# Minibinder design against a bacterial PIN domain-containing protein

Target sequence: MVEEVSYVLDSFALIGYLENEPFAQEIETILYQAKDGVLRLYLHVLHLGEVYYITLREKGRDLADLSYSRIKRFPIKFVEHINEDLLLSAATIKANYPVSYADSFAAALAKMNNAALLTGDPDFRKLEKDGVLKIAWLT

Starting binder: MEVDLRLLRSRETRELFRDLLRALAEESGSEDRTFGSLFFIDVDEDDPDYEKLKKYIEENPVAREAMAELRRRIAR

Structure prediction before any mutation:
């Protein structure tokens, strides 16, 4: 089995990239690596939906629609389904940690794909400490 | 200024544009968040988002200034 470096993105990472936060350079480097086939990126459509509704609320429909259209062309594997394994893994994390339900799905997806979660959201710190998942911290 | 998305066809010019967006936003103290990531994907004239991307730059002061500075650097 060939193992590749893999990351799961969450809403925090994508919104920060869209808004050109200081860590946007890190995200762009990783996107080019994914485009070149060097690593694999995952995003669940739940978190894509969070990016959309946050952009819709803060910037209006035109920019939310445009951003959605551009993101769908990114070198990201979009996870479109919640199978039983993902559902129960996320629910278990939600039961044991003070994270949002959406955050628990990001963590579960990373765990299931043997991937690091690419985020700067401190809510994930305890999960990392307890060895539930690996985190690639954006700073 | 006439916005010319052809200036953003290469990875090099897109990376410079993004750096200019960040620098100019920081210098101005602007609360106007610019979506530099919209230009990660190459933009051809037949791209269905071409006119929307052009409009975004035209209506965003920081993006307009970044494009003007990019043009100056490319023009030599």
């Amino acid at each position: 089995m060939v193992e590749e470096v893999s990351y799961v993105l969450d809403s925090f990472a994508l919104i920060g990239y869209l808004e050109n936060e200081p860590f946007a350079q890190e995200i762009e480097t990783i996107l080019y690596q994914a485009k070149d086939g060097v690593l694999r990126l995952y995003l669940h459509v739940l978190h894509l939906g969070e990016v959309y509704y946050i952009t819709l609320r803060e910037k209006g429909r035109d920019l939310a629609d445009l951003s959605y259209s551009r993101i769908k062309r990114f070198p990201i594997k979009f996870v479109e389904h919640i199978n039983e394994d993902l559902l129960l893994s996320a629910a278990t994390i939600k039961a044991n940690y003070p994270v949002s339900y959406a955050d628990s799905f990001a963590a579960a997806l990373a765990k299931m794909n043997n991937a690091a979660l690419l985020t700067g959201d401190p809510d994930f710190r305890k999960l990392e400490k307890d060895g539930v998942l690996k985190i690639a911290w954006l700073t | 200024m006439e916005v010319d998305l052809r200036l953003l066809r290469s990875r090099e010019t897109r990376e410079l544009f993004r750096d200019l967006l960040r620098a100019l936003a920081e210098e101005s103290g602007s609360e106007d968040r610019t979506f530099g990531s919209l230009f990660f994907i190459d933009v051809d004239e037949d791209d269905p988002d071409y006119e929307k991307l052009k409009k975004y730059i035209e209506e965003n002061p920081v993006a307009r200034e970044a494009m003007a500075e990019l043009r100056r650097r490319i023009a030599r």

All structures and effects here are predicted rather than measured, and may not reflect real binding.

## Step 1: E15L/R18Q

The E15L/R18Q variant's predicted affinity is maintained. Binder Leu15 rests against target Tyr32, removing a like-charge pairing with Glu28. Binder Gln18 gives up arginine's salt bridge to target Glu28 and hydrogen bond to Gln25. Gain and loss may cancel, and the starting design remains the running best.

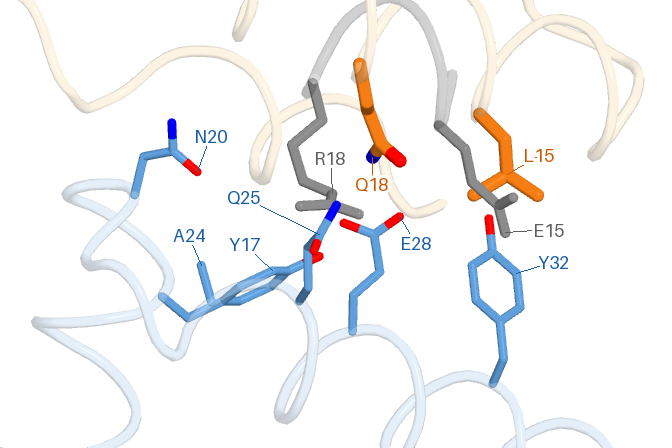
E15L and R18Q near target Gln25, Glu28 and Tyr32, with old side chains gray, new ones orange and target residues blue. The close-ups each come from a single predicted structure, whose polar contacts are dashed; the text follows the consensus of the predictions, so the two can differ.

## Step 2: R33Q/D42Y

The predicted effect of R33Q/D42Y is that binding gets neither stronger nor weaker. Binder loop residue 33 loses its contact with target Glu19 and salt bridge to Glu21, which suggests both are dispensable. Binder Tyr42 finds no lasting partner. Neither swap is kept.

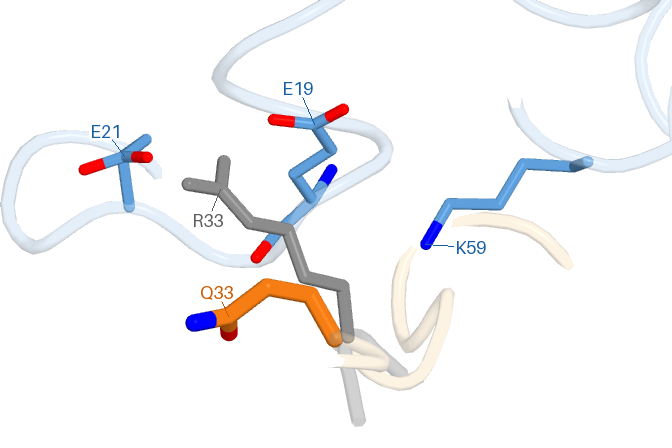
R33Q beside target Glu19, Glu21 and Lys59.

## Step 3: S37K/L53F/K55R

Note: S37K/L53F/K55R is expected to weaken the complex greatly, and is dropped. Binder Lys37 gains a salt bridge to target Glu28, Phe53 keeps leucine's partners, and Arg55 stays off the interface. However, binder Arg18 and Arg22 lose hydrogen bonds, and Phe35 leaves target Leu18. A long side chain at 37 may crowd the loop.

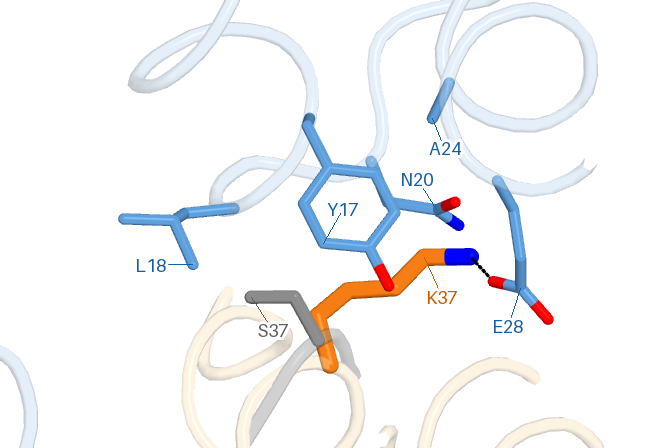
S37K among target Tyr17, Leu18, Asn20 and Glu28.

## Step 4: R18E/I41Q

The R18E/I41Q variant's modelled affinity holds steady, even though binder Glu18 faces the like-charged target Glu28. Binder Gln41 keeps the backbone hydrogen bond to target Arg70 and trades isoleucine's packing for a bond to the Arg73 backbone. Both positions seem tolerant, but the running best stands.

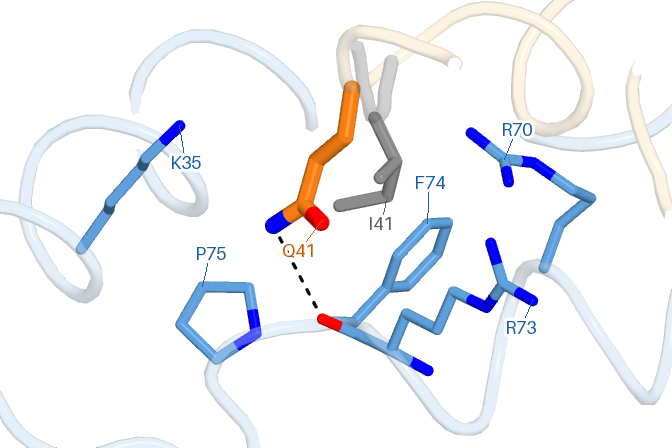
I41Q beside target Arg70, Arg73 and Phe74.

## Step 5: R22M/F35L/L38H

R22M/F35L/L38H is predicted to make binding weaker, and is discarded. Binder Phe35 lies against target Leu18, Glu19, Thr55, Lys59 and Leu63, whereas the smaller leucine holds none of them, a plausible cause. Binder Met22 loses the hydrogen bond to target Asn20, while His38 adds one to Ser67.

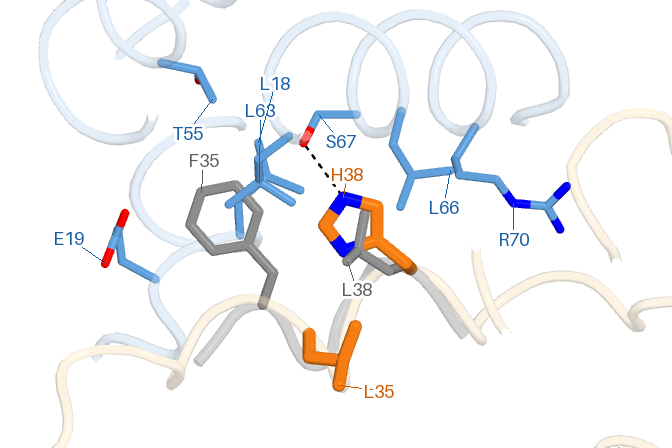
F35L and L38H near target Leu18, Leu63, Ser67 and Arg70.

## Step 6: T34S/D47I/L53A

Note: T34S/D47I/L53A is expected to weaken the complex. Binder Ile47 cannot form aspartate's salt bridges to target Arg70 and Arg73, and Ala53 is too short to cover Leu66 and Arg70 as leucine does. Either loss could matter, while binder position 34 stays marginal. The swaps are dropped.

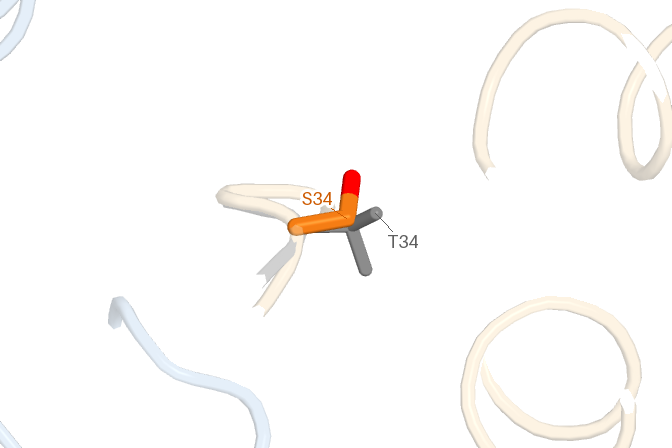
T34S, with no target residue close enough to draw.

## Step 7: R11S/S37D/D49G

The R11S/S37D/D49G variant's predicted affinity falls sharply, and it is set aside. It cannot be placed reliably on the target, so its contacts are unknown. The swaps remove binder Arg11 from target Tyr32 and binder Asp49 from Ser69 and Arg70. They also add a charge at 37, beside target Tyr17 and Leu18.

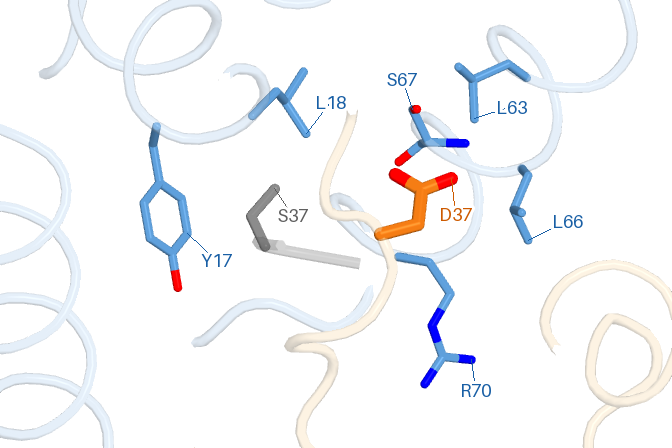
S37D near target Tyr17 and Leu18, with the variant overlaid on the earlier design's pose.

## Step 8: R11W/R18F/F40Y

The predicted effect of R11W/R18F/F40Y is weaker binding. Binder Phe40 nestles among target Glu28, Leu31, Tyr32, Phe74 and Pro75, but tyrosine lies against Tyr17 instead. Its hydroxyl may suit that largely nonpolar pocket poorly. Binder Trp11 still meets target Tyr32, and Phe18 loses arginine's polar bonds. None is kept.

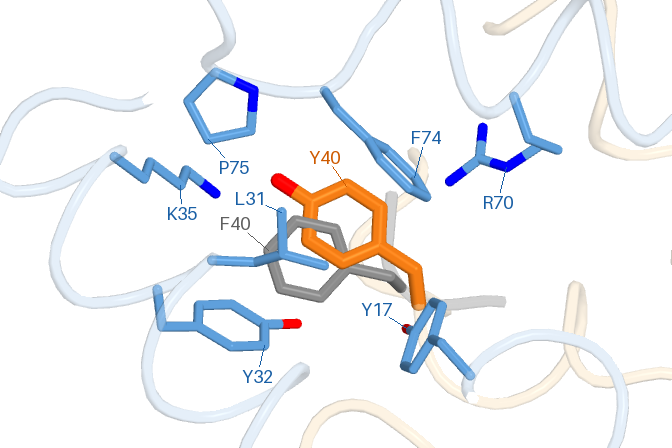
F40Y among target Tyr17, Leu31, Tyr32, Phe74 and Pro75.

## Step 9: E15H/R33D

Note: E15H/R33D is expected to leave the complex about as stable as before. Binder His15 replaces a repulsion with a hydrogen bond to target Glu28, while Asp33 forfeits the Glu21 salt bridge. Charge at 33 again seems to matter little, and the running best is unchanged.

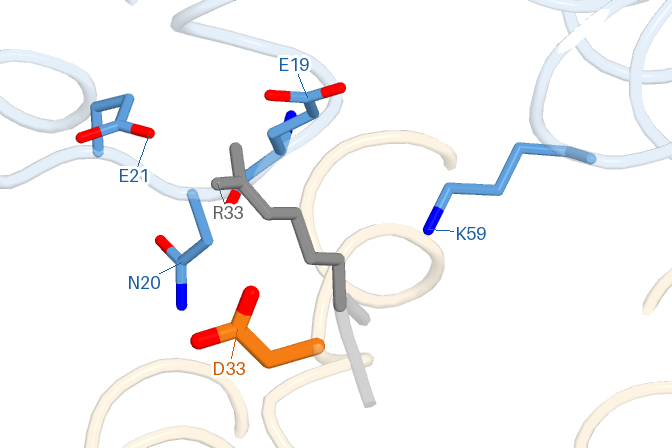
R33D near target Glu19 and Glu21.

## Step 10: L38E/D47L

The L38E/D47L variant's computed affinity drops steeply, and no trustworthy binding arrangement emerges. Binder Leu38 normally lies against target Leu66 and Ser67, where a carboxylate could be costly to bury. Binder Leu47 offers no charge to target Arg70 and Arg73. Both swaps are rejected.

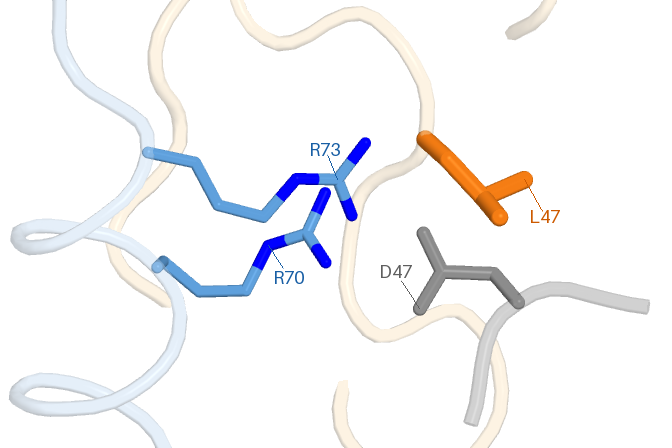
D47L near target Arg70 and Arg73, with the variant superimposed on the earlier design's pose.

## Step 11: R11V/R22K/D47S

The modelled effect of R11V/R22K/D47S is that binding gets weaker, and the swaps are not kept. Binder Val11 still touches target Tyr32, but Lys22 loses the hydrogen bond to Asn20. Binder Ser47 makes a hydrogen bond to target Arg73 in place of the salt bridges. Every replacement of Asp47 has come in a poorer variant, suggesting its charge matters.

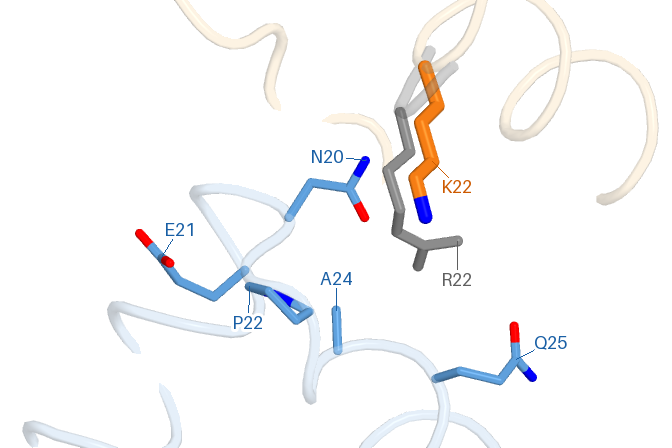
R22K near target Asn20 and Glu21.

## Step 12: F35A/D49R

Note: F35A/D49R is expected to weaken the complex severely, and is discarded. Its placement is too uncertain to read contacts from. Alanine removes the broad ring at binder position 35, and binder Arg49 brings positive charge toward target Arg70 and Arg73. Either could be responsible.

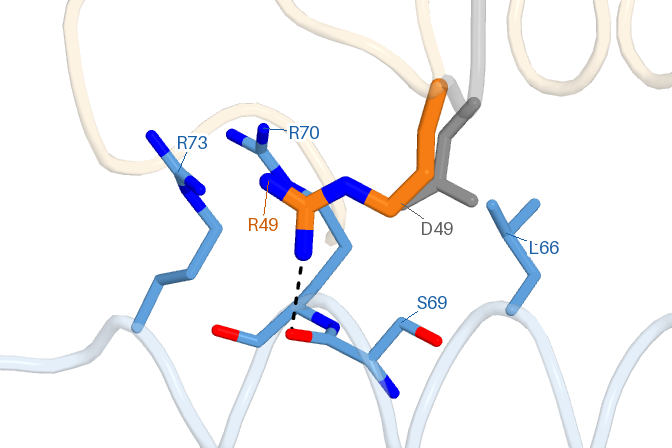
D49R beside target Leu66, Ser69, Arg70 and Arg73.

## Step 13: R33K/G36A/S37G

The R33K/G36A/S37G variant's predicted affinity increases, and it becomes the running best. Binder Ala36 and Gly37 both form backbone hydrogen bonds with the backbone of target Leu18, and Ala36 also touches Asn20. Binder Lys33 preserves arginine's contacts, and Arg18 bonds to target Tyr17 instead of Gln25. Glycine may let the loop settle closer, consistent with the poor showing of lysine and aspartate at 37, though no swap is isolated.

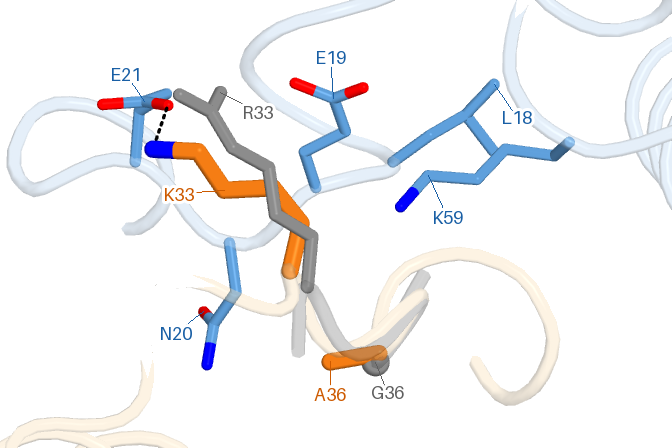
R33K and G36A along target Leu18, Glu19, Asn20 and Glu21.

## Step 14: R11Q/L21K

The predicted effect of R11Q/L21K is much weaker binding, so both are dropped. Binder Gln11 still meets target Tyr32, and position 21 only grazes Asn20 with either side chain. Elsewhere, binder Gly37 loses its bond to target Leu18, and Leu38 and Ile41 lose some packing. Lysine at 21 might disturb the binder's own fold, but the local contacts do not explain the drop.

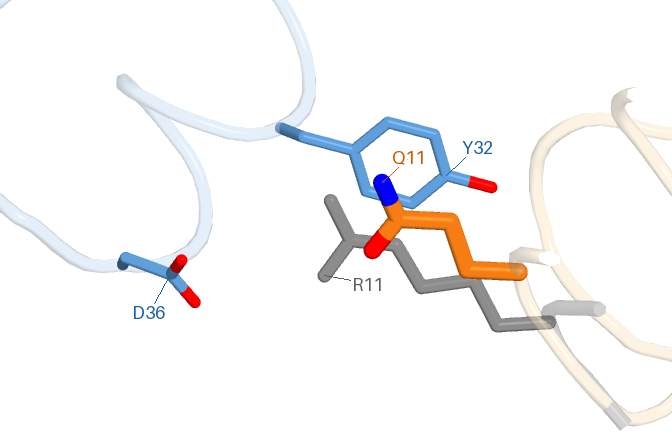
R11Q near target Tyr32 and Asp36.

## Step 15: E26R/T34V

Note: E26R/T34V is expected to strengthen the complex, and joins the running best. Binder helix position 26 has no stable target contact before or after, and Val34, like threonine, only skims target Leu18, Glu19 and Asn20. The repulsion between binder Glu15 and target Glu28 disappears, but direct contacts give no clear reason for the gain.

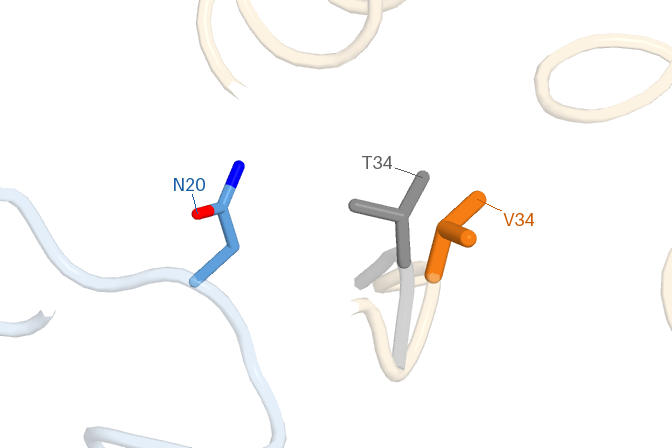
T34V near target Asn20.

## Step 16: E15I/D49N

The E15I/D49N variant's predicted affinity is maintained, and neither swap is kept. Binder Ile15 gains contact with target Tyr32. Binder Asn49 retains its contact with target Leu66 and hydrogen bond to Ser69 but loses the Arg70 salt bridge, so that charge appears optional. Binder Lys33 and Ala36 also lose polar bonds.

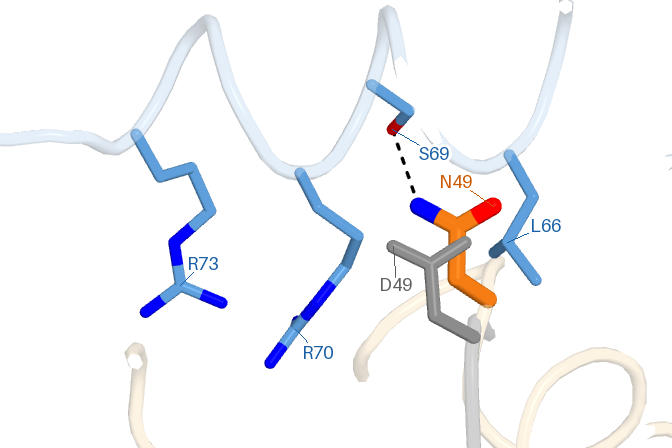
D49N beside target Leu66, Ser69 and Arg70.

## The final design

The best design overall carries E26R/R33K/T34V/G36A/S37G, from steps 13 and 15. It is predicted to bind far better than the start, with a confidently modelled interface.

Final binder: MEVDLRLLRSRETRELFRDLLRALARESGSEDKVFAGLFFIDVDEDDPDYEKLKKYIEENPVAREAMAELRRRIAR

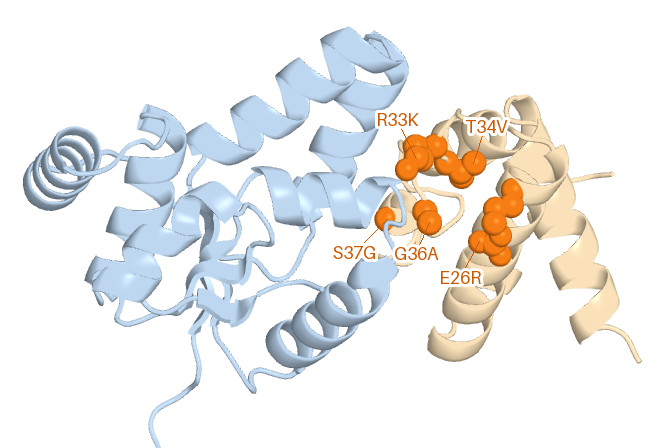
The final complex, with the target pale blue, the binder pale orange and side chains that differ from the start as orange spheres.

## What the target wants

Since swaps always come in groups, preferences at single positions are inferences. The predictions favor a binder loop with Phe35 over target Leu18, Thr55 and Leu63, Leu38 against Leu66, and Phe40 among Leu31, Tyr32 and Phe74. Small residues at binder 36 and 37 appear to allow backbone pairing with target Leu18.

Around target Arg70 and Arg73, they favor an acidic binder residue at 47 and a short hydrogen-bonding one at 49, with binder Leu53 covering target Leu66. Binder Arg11, by target Tyr32, and Arg22, by Asn20, are worth keeping, as every variant replacing either fares worse. Binder positions 15, 18, 33 and 41 are more forgiving.

The predictions argue against shrinking binder Phe35, adding a hydroxyl to Phe40, putting charge at 21, 37 or 38, removing it from 47, or placing glycine or arginine at 49.